Researcher: The target is a Trm112p-like protein from Rosistilla: MIDPSLFEYIRCPVTQSILRVGADDLIQRINQRISDGTARNRIDRPVQRPLDAGLVNADNSLLYPVWAGIPTLIPDEAIPIDCALDAGRVMETDASV

The starting design is an antibody Fv: VH: EVQLVESGGGLVQPGGSLRLSCAASEFIYPFYFMSWVRQAPGKGLEWVSVINSEGKTDYADSVKGRFTISRDSSKNTLYLQMNSLRAEDTAVYYCARFNILGYFDYWGQGTLVTVSS VL: DIQMTQPPSPLFASVGDRVTITCRASQSISKNLAWYQQKPGKAPKLLIYKASTLQSGVPSRFSGSGSETEFTLTISSLQPDDFATYYCQQTSKGPQTFGQGTKVEIK

The two are predicted to dock like this:
């Protein structure tokens, strides 16, 4: 079993909380907004590249893009998670239920 | 491009010990982990162990308490200490780079471990 | 643990054939699946991650599809270099587990 604690050193640069892999349906919902031209990062810039995955902070407020297994841990490039638009599963740990 | 080269395989009797090495051609980035994956002759792949960039480890249940993964960052070298070896540990052992999404993007050529009387 | 099942080997094919290899997970893994190619005496090579994303340097004749529990690797026109064993691997939950492999052999 790969222990989730192996990832605990990878922290949200904004909140310092533990990052976890976001649920696939969250990534799909964000990628839909990228396709529609409505996805914005924390500095209100368009997010144009579809995500392969994302890392979500502990309070589910921010998602960091992952491309080719490399996370973009840059506060300005994080994508805010909007509870009204992103309802549903957020983290992969919930996907196992 | 990462290159991985395993060594230290050989023939050992049951209950014996063996230490495998894996030389990496460049530093491991903080988002990649190093792992051992094995393949018994004519069989499929089985994950064995992983170590992260901070030295924290995890193991498959089949090897817990018998195998120890470690690294020497000054030498870009990964180790697998194998104790109390059993016939079912006979396999080609690969070192592989493992990422936070759970897949292995670079593999070494493997080193054969045979556990036999 | 999540069990990964591939069809019995071998799968016989000729150069130019469209080849389809399936993989089934014992529970939903969303799109968290990787495909590897392994030739005799060689290490596995990553082909596809996240079910459908092609690894850099992998020929475009390889493609992946599926989600949840059913996944497919497709080779659109088999080349001589493609005779190998193919493994799926779930990347959803530890321990990371592999299918038993599907060997593609010359007919």
């Amino acid at each position: 079993m790969i222990d989730p604690s192996l990832f605990e050193y990878i922290r949200c640069p904004v909140t310092q909380s533990i990052l976890r892999v976001g649920a696939d349906d969250l990534i799909q919902r964000i990628n839909q907004r990228i396709s529609d031209g409505t996805a914005r990062n924390r500095i209100d810039r368009p997010v144009q590249r579809p995500l392969d995955a994302g890392l979500v902070n502990a309070d589910n407020s921010l998602l960091y893009p992952v491309w080719a297994g490399i996370p973009t841990l840059i506060p300005d490039e994080a994508i805010p998670i909007d509870c009204a638009l992103d309802a549903g599963r957020v983290m992969e740990t919930d996907a196992s239920v | 491009e990462v290159q991985l080269v395993e060594s230290g395989g050989g023939l050992v009797q049951p209950g014996g010990s063996l230490r495998l090495s894996c030389a990496a051609s460049e530093f491991i980035y903080p988002f990649y982990f190093m792992s051992w994956v094995r393949q018994a002759p004519g069989k499929g792949l089985e994950w064995v162990s992983v170590i992260n960039s901070e030295g924290k480890t995890d193991y498959a249940d089949s090897v817990k308490g018998r195998f120890t993964i470690s690294r020497d960052s000054s030498k870009n070298t990964l180790y697998l200490q194998m104790n109390s070896l059993r016939a079912e540990d006979t396999a080609v052992y690969y070192c592989a780079r493992f990422n936070i999404l759970g897949y292995f993007d670079y593999w070494g050529q493997g080193t054969l471990v045979t556990v036999s009387s | 643990d999540i069990q990964m099942t591939q069809p019995p080997s071998p799968l016989f094919a000729s150069v130019g054939d469209r080849v389809t290899i399936t993989c089934r997970a014992s529970q939903s893994i969303s799109k968290n699946l990787a495909w590897y190619q392994q030739k005799p005496g060689k290490a596995p090579k990553l082909l596809i991650y996240k079910a459908s994303t092609l690894q850099s340097g992998v020929p475009s004749r390889f493609s992946g599809s599926g989600s949840e529990t059913e996944f497919t690797l497709t080779i659109s026109s088999l080349q001589p270099d493609d005779f190998a064993t193919y493994y799926c691997q779930q990347t959803s939950k530890g321990p990371q587990t592999f299918g038993q492999g599907t060997k593609v052999e010359i007919k």

How does it sit?

Modeller: Structures and binding changes alike are computed, reflecting how a prediction model rates each interface, not measurements. Numbering runs sequentially along each chain. VH covers a largely hydrophobic target surface that includes Ile2, Leu6, Phe7, Tyr9 and the loop around Ile70. VL adds polar contacts to the target's Asp24, Asp52 and Glu92.

Researcher: What does VH Tyr32Ile, in CDR-H1, do?

Modeller: It is predicted to impair binding. The tyrosine rests against target Ile70, and isoleucine may lack the reach or flat face to replace it. The model cannot place this candidate reliably, so its new contacts are unknown.

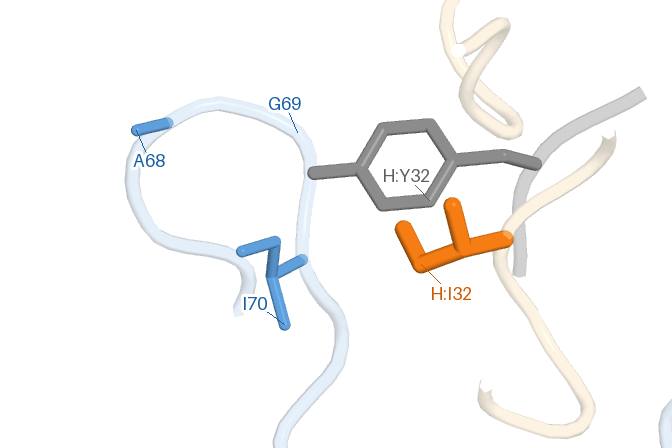
VH Tyr32Ile near target Ala68, Gly69 and Ile70, with the old side chain gray, the new one orange and target residues blue. These views use one predicted model apiece and draw its polar contacts as dashes; the description keeps to bonds found in a majority of the models.

Researcher: And VH Phe33Gln + Phe98Val, in CDR-H1 and CDR-H3?

Modeller: A large predicted loss, with no trustworthy pose. VH Phe33 lies against target Leu6, Phe7 and Tyr9, and VH Phe98 against target Ile2. Making one ring polar and shrinking the other plausibly weakens hydrophobic packing, though their shares cannot be separated.

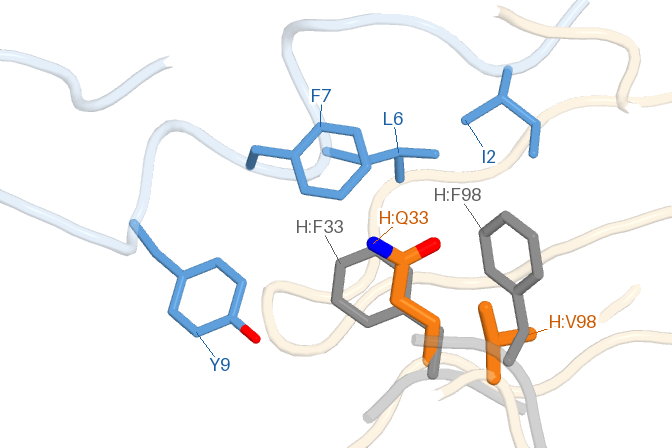
VH Phe33Gln + Phe98Val, laid onto the earlier pose, with target Ile2, Leu6, Phe7 and Tyr9.

Researcher: What about VH Tyr59Phe + VL Gly94Arg, in CDR-H2 and CDR-L3?

Modeller: The pair is predicted to impair binding severely. VH Tyr59 has no consistent target contact, while VL Gly94 grazes target Met1 and Ile2. Arginine might crowd that spot, but the pose is uncertain and either mutation could be responsible.

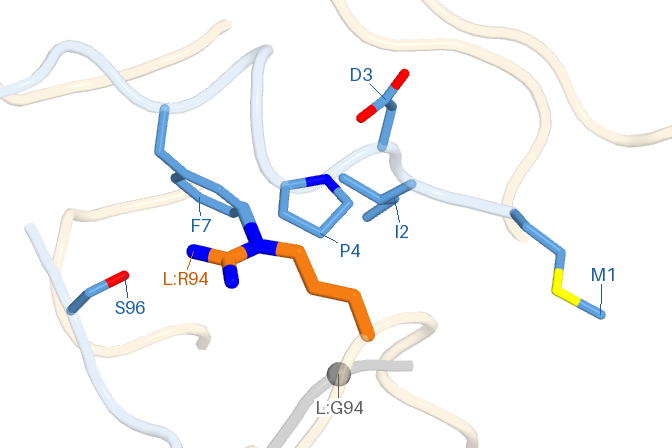
VL Gly94Arg with the target's N-terminal residues, including Met1 and Ile2.

Researcher: How does VH Pro30Ala + Tyr59Met fare, in CDR-H1 and CDR-H2?

Modeller: It brings a large predicted loss, and the placement is unreliable. The backbone of VH Pro30 hydrogen-bonds to target Tyr9, and proline's rigidity may hold it in position. An indirect effect from VH position 59 is also possible.

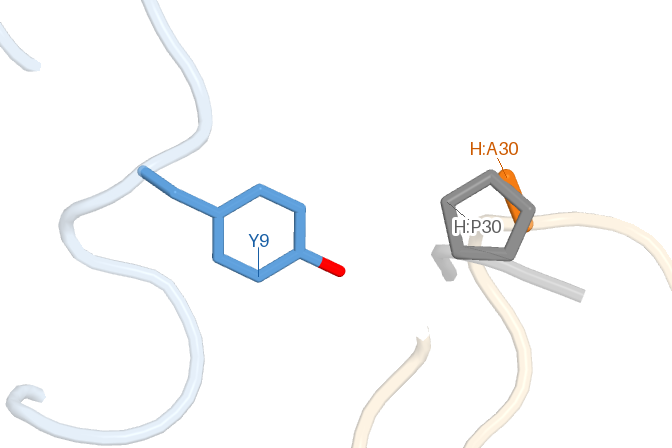
VH Pro30Ala beside target Tyr9.

Researcher: And VH Val50Ile + Ile100Pro, in CDR-H2 and CDR-H3?

Modeller: Predicted binding is essentially unchanged. VH Ile50 packs against target Ile2, which valine only brushes. VH Pro100 keeps target Phe7 but gives up Leu55 and Pro71. VH Pro30 and Ser53 lose their hydrogen bonds to target Tyr9, while VH Phe31 gains one and VH Asn99 bonds to target Gly69. The trades seem to cancel, and the starting design remains the current lead.

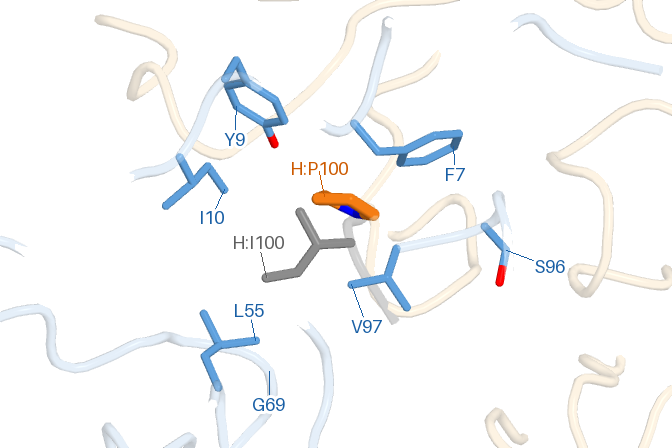
VH Ile100Pro with nearby target residues, including Phe7 and Leu55.

Researcher: What happens with VH Asn52Phe + VL Pro95Arg, in CDR-H2 and CDR-L3?

Modeller: The predicted loss is large, and no dependable pose emerges. VH Asn52 nestles against target Leu6 and Tyr9 and hydrogen-bonds to the Leu6 backbone, which a phenylalanine side chain cannot do. VL Pro95 only skims target Met1, but replacing it could reshape its loop.

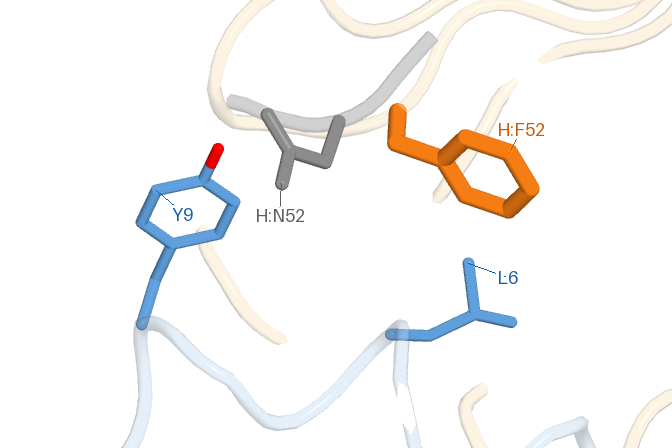
VH Asn52Phe with target Leu6 and Tyr9.

Researcher: VH Ser53Phe, in CDR-H2?

Modeller: No appreciable change is predicted, so it is not kept. Serine's hydrogen bond to target Tyr9 gives way to ring packing on the same residue, apparently an even exchange.

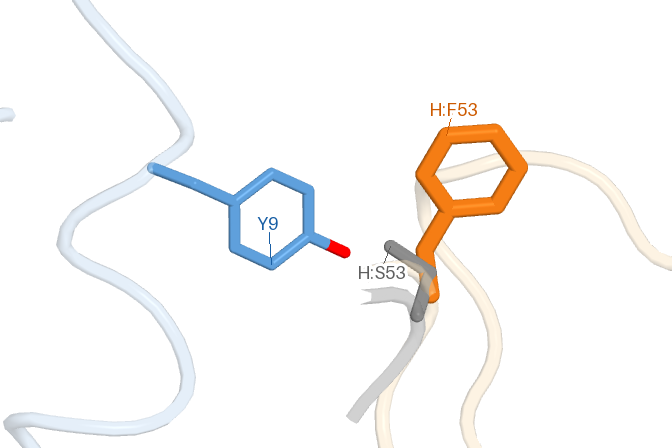
VH Ser53Phe beside target Tyr9.

Researcher: What of VH Phe31Gln + Tyr103Asn, in CDR-H1 and CDR-H3?

Modeller: Together they are predicted to impair binding greatly. VH Phe31 covers target Ile10, Pro71 and Leu73, a nonpolar patch likely to suit glutamine poorly. VH Tyr103 hydrogen-bonds to the backbone of target Gly69, which asparagine may not reach. With the pose in doubt, both explanations are tentative.

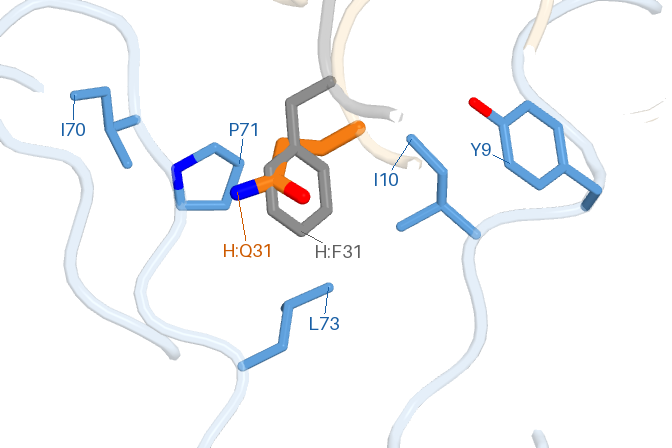
VH Phe31Gln with target Tyr9, Ile10, Ile70, Pro71 and Leu73.

Researcher: And VH Pro30Lys, in CDR-H1?

Modeller: That is a predicted loss, without a convincing pose. Like alanine, lysine frees the backbone that bonds to target Tyr9, so proline may matter for the loop's shape.

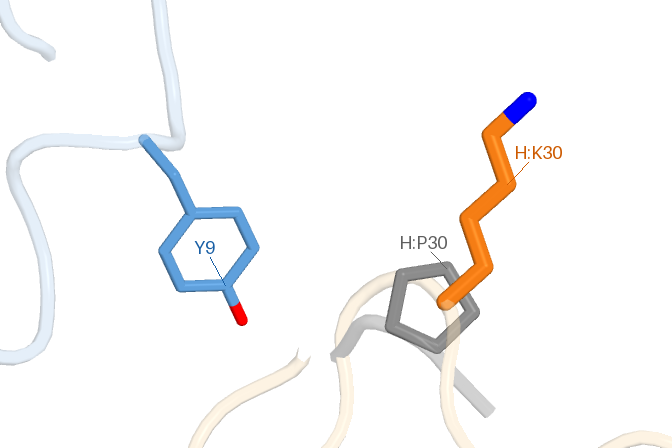
VH Pro30Lys beside target Tyr9.

Researcher: What does VH Phe33Tyr do in that loop?

Modeller: It is predicted to impair binding sharply, although it adds only a hydroxyl. The ring's site against target Leu6, Phe7 and Tyr9 may have no room or partner for a polar group. That fits the glutamine candidate too, but neither has a reliable pose.

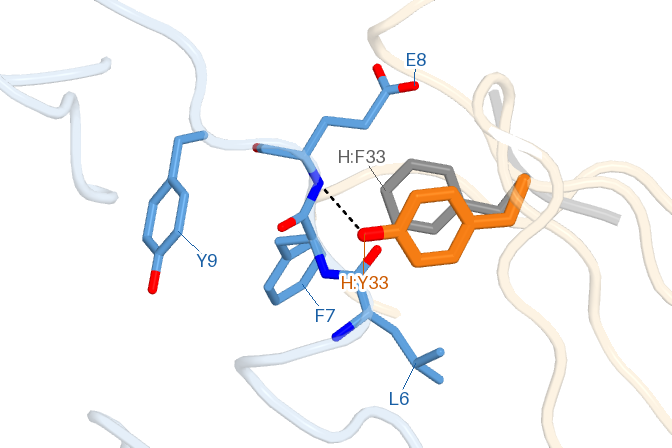
VH Phe33Tyr with target Leu6, Phe7, Glu8 and Tyr9.

Researcher: How about VL Lys31Arg, in CDR-L1?

Modeller: It is predicted to improve binding. Lysine simply lies against target Asp24, whereas arginine also forms a salt bridge. Its broad guanidinium group probably meets the carboxylate more easily. This becomes the current lead.

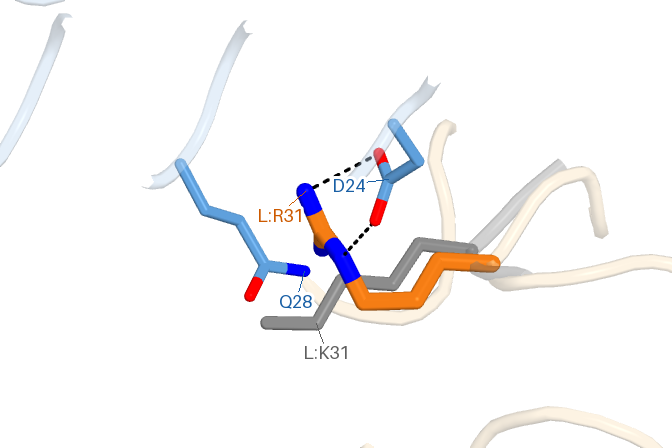
VL Lys31Arg with target Asp24 and Gln28.

Researcher: On that lead, what about VH Phe98Leu + Gly102Ser, both in CDR-H3?

Modeller: A predicted gain, and both are carried forward. Leucine touches target Ile2 more lightly than phenylalanine does. Where glycine has no lasting contact, serine packs against target Met1 and hydrogen-bonds to the Ile2 backbone. The smaller leucine may leave room for this, but neither mutation is tested alone.

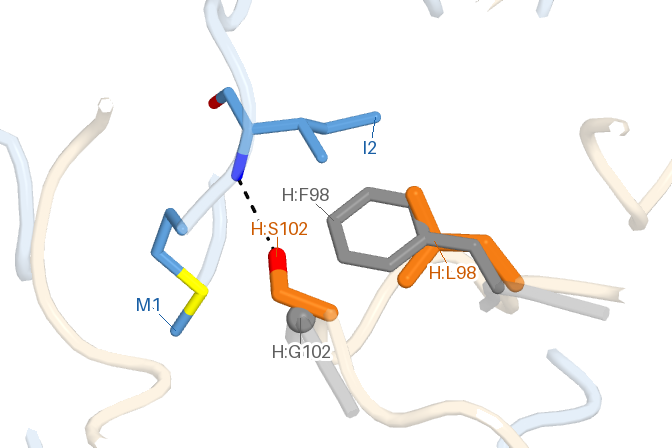
VH Phe98Leu + Gly102Ser with target Met1 and Ile2.

Researcher: And VH Phe31Trp + Ser53Tyr, in CDR-H1 and CDR-H2?

Modeller: The pair is predicted to improve binding and joins the current lead. Tryptophan keeps target Pro71 and trades Ile10 and Leu73 for Ile70, staying on a nonpolar surface. VH Tyr53 packs against target Tyr9 and makes a backbone hydrogen bond to it, combining the two kinds of contact that phenylalanine and serine offer separately. Either mutation or both could supply the gain.

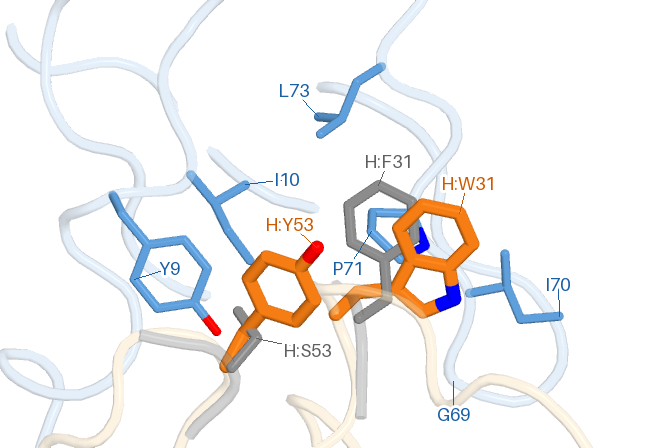
VH Phe31Trp + Ser53Tyr with target residues including Tyr9, Ile70 and Pro71.

Researcher: What about VH Leu101Tyr + VL Asn32Gly, in CDR-H3 and CDR-L1?

Modeller: The result is a large predicted loss, with the placement unresolved. VH Leu101 fits against target Ala53, Val66 and Gly69, where tyrosine may be too bulky. Glycine also removes the VL Asn32 side chain, a hydrogen-bond partner for target Glu92.

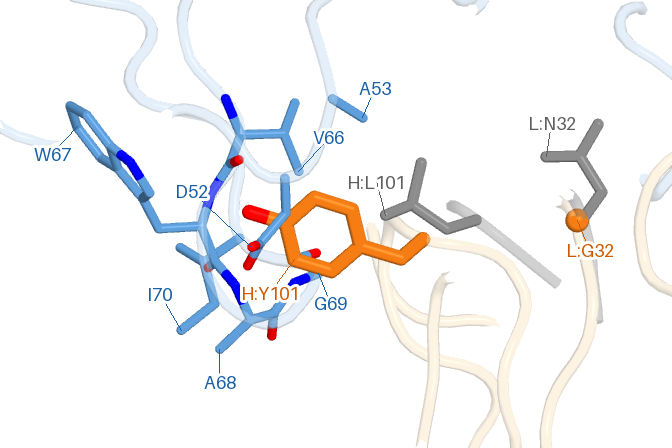
VH Leu101Tyr + VL Asn32Gly, laid onto the earlier pose, with target residues including Ala53, Val66 and Gly69.

Researcher: And VH Leu98Tyr, in CDR-H3?

Modeller: It is predicted to impair binding. Both residues pack against target Ile2 in this comparison, and VH Val50 gains contact there. However, VH Ser102 loses its hold on target Met1 and Ile2, and VL Thr91 loses a backbone hydrogen bond to Met1. The larger ring seems to displace the target's N-terminus.

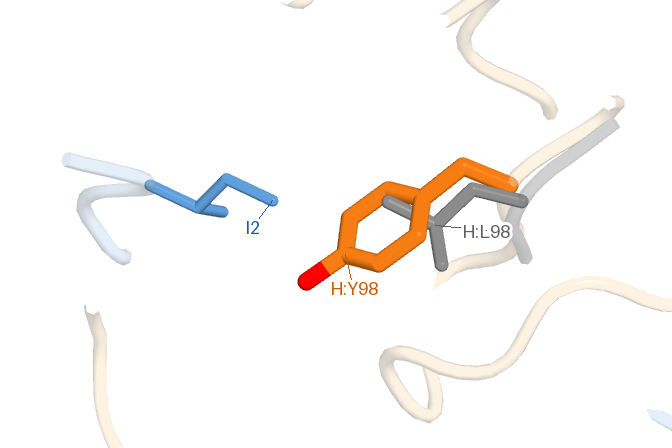
VH Leu98Tyr beside target Ile2.

Researcher: What does VH Glu54Tyr + VL Tyr49Val do, in CDR-H2 and the VL framework?

Modeller: It gives a predicted loss. VH position 54 packs against target Tyr9 either way, but valine drops both the packing and the hydrogen bond that VL Tyr49 makes with target Asp52. VH Tyr53 also loses its bond to target Tyr9, and VH Leu101 its contact with target Gly69, so both mutations may contribute.

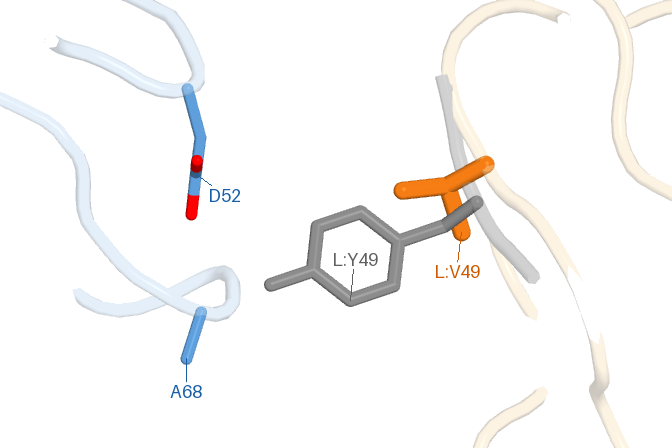
VL Tyr49Val with target Asp52 and Ala68.

Researcher: Which design is best overall?

Modeller: The one carrying VH Phe31Trp + Ser53Tyr + Phe98Leu + Gly102Ser + VL Lys31Arg. It shows a large predicted gain over the start, with a confidently modelled interface: VH: EVQLVESGGGLVQPGGSLRLSCAASEFIYPWYFMSWVRQAPGKGLEWVSVINYEGKTDYADSVKGRFTISRDSSKNTLYLQMNSLRAEDTAVYYCARLNILSYFDYWGQGTLVTVSS VL: DIQMTQPPSPLFASVGDRVTITCRASQSISRNLAWYQQKPGKAPKLLIYKASTLQSGVPSRFSGSGSETEFTLTISSLQPDDFATYYCQQTSKGPQTFGQGTKVEIK

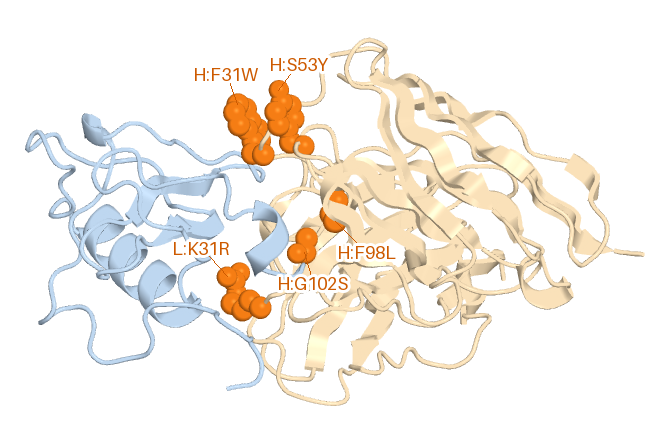
The final complex, with the target pale blue, the binder pale orange and side chains that differ from the start as orange spheres.

Researcher: So what does this target want from a binder?

Modeller: The predictions favor well-fitted hydrophobic side chains in VH: a large aromatic at 31 against target Ile70 and Pro71, phenylalanine at 33 by target Phe7, and leucine at 101 by target Val66. Around target Tyr9, they favor VH Pro30, Asn52 and Tyr53. At the target's N-terminus, they favor a medium-sized VH Leu98 with a small polar Ser102, leaving the CDR-L3 backbone able to bond to target Met1.

The target's acidic residues suit VL Arg31 and Lys50 at Asp24, VL Tyr49 at Asp52, and VL Asn32 at Glu92. Single mutations argue against tyrosine at VH 33 or 98, isoleucine at VH 32 and lysine at VH 30. Less certainly, because the evidence comes from pairs, the predictions disfavor arginine at VL 94 or 95 and the removal of side chains that hydrogen-bond to the target's backbone or acidic groups.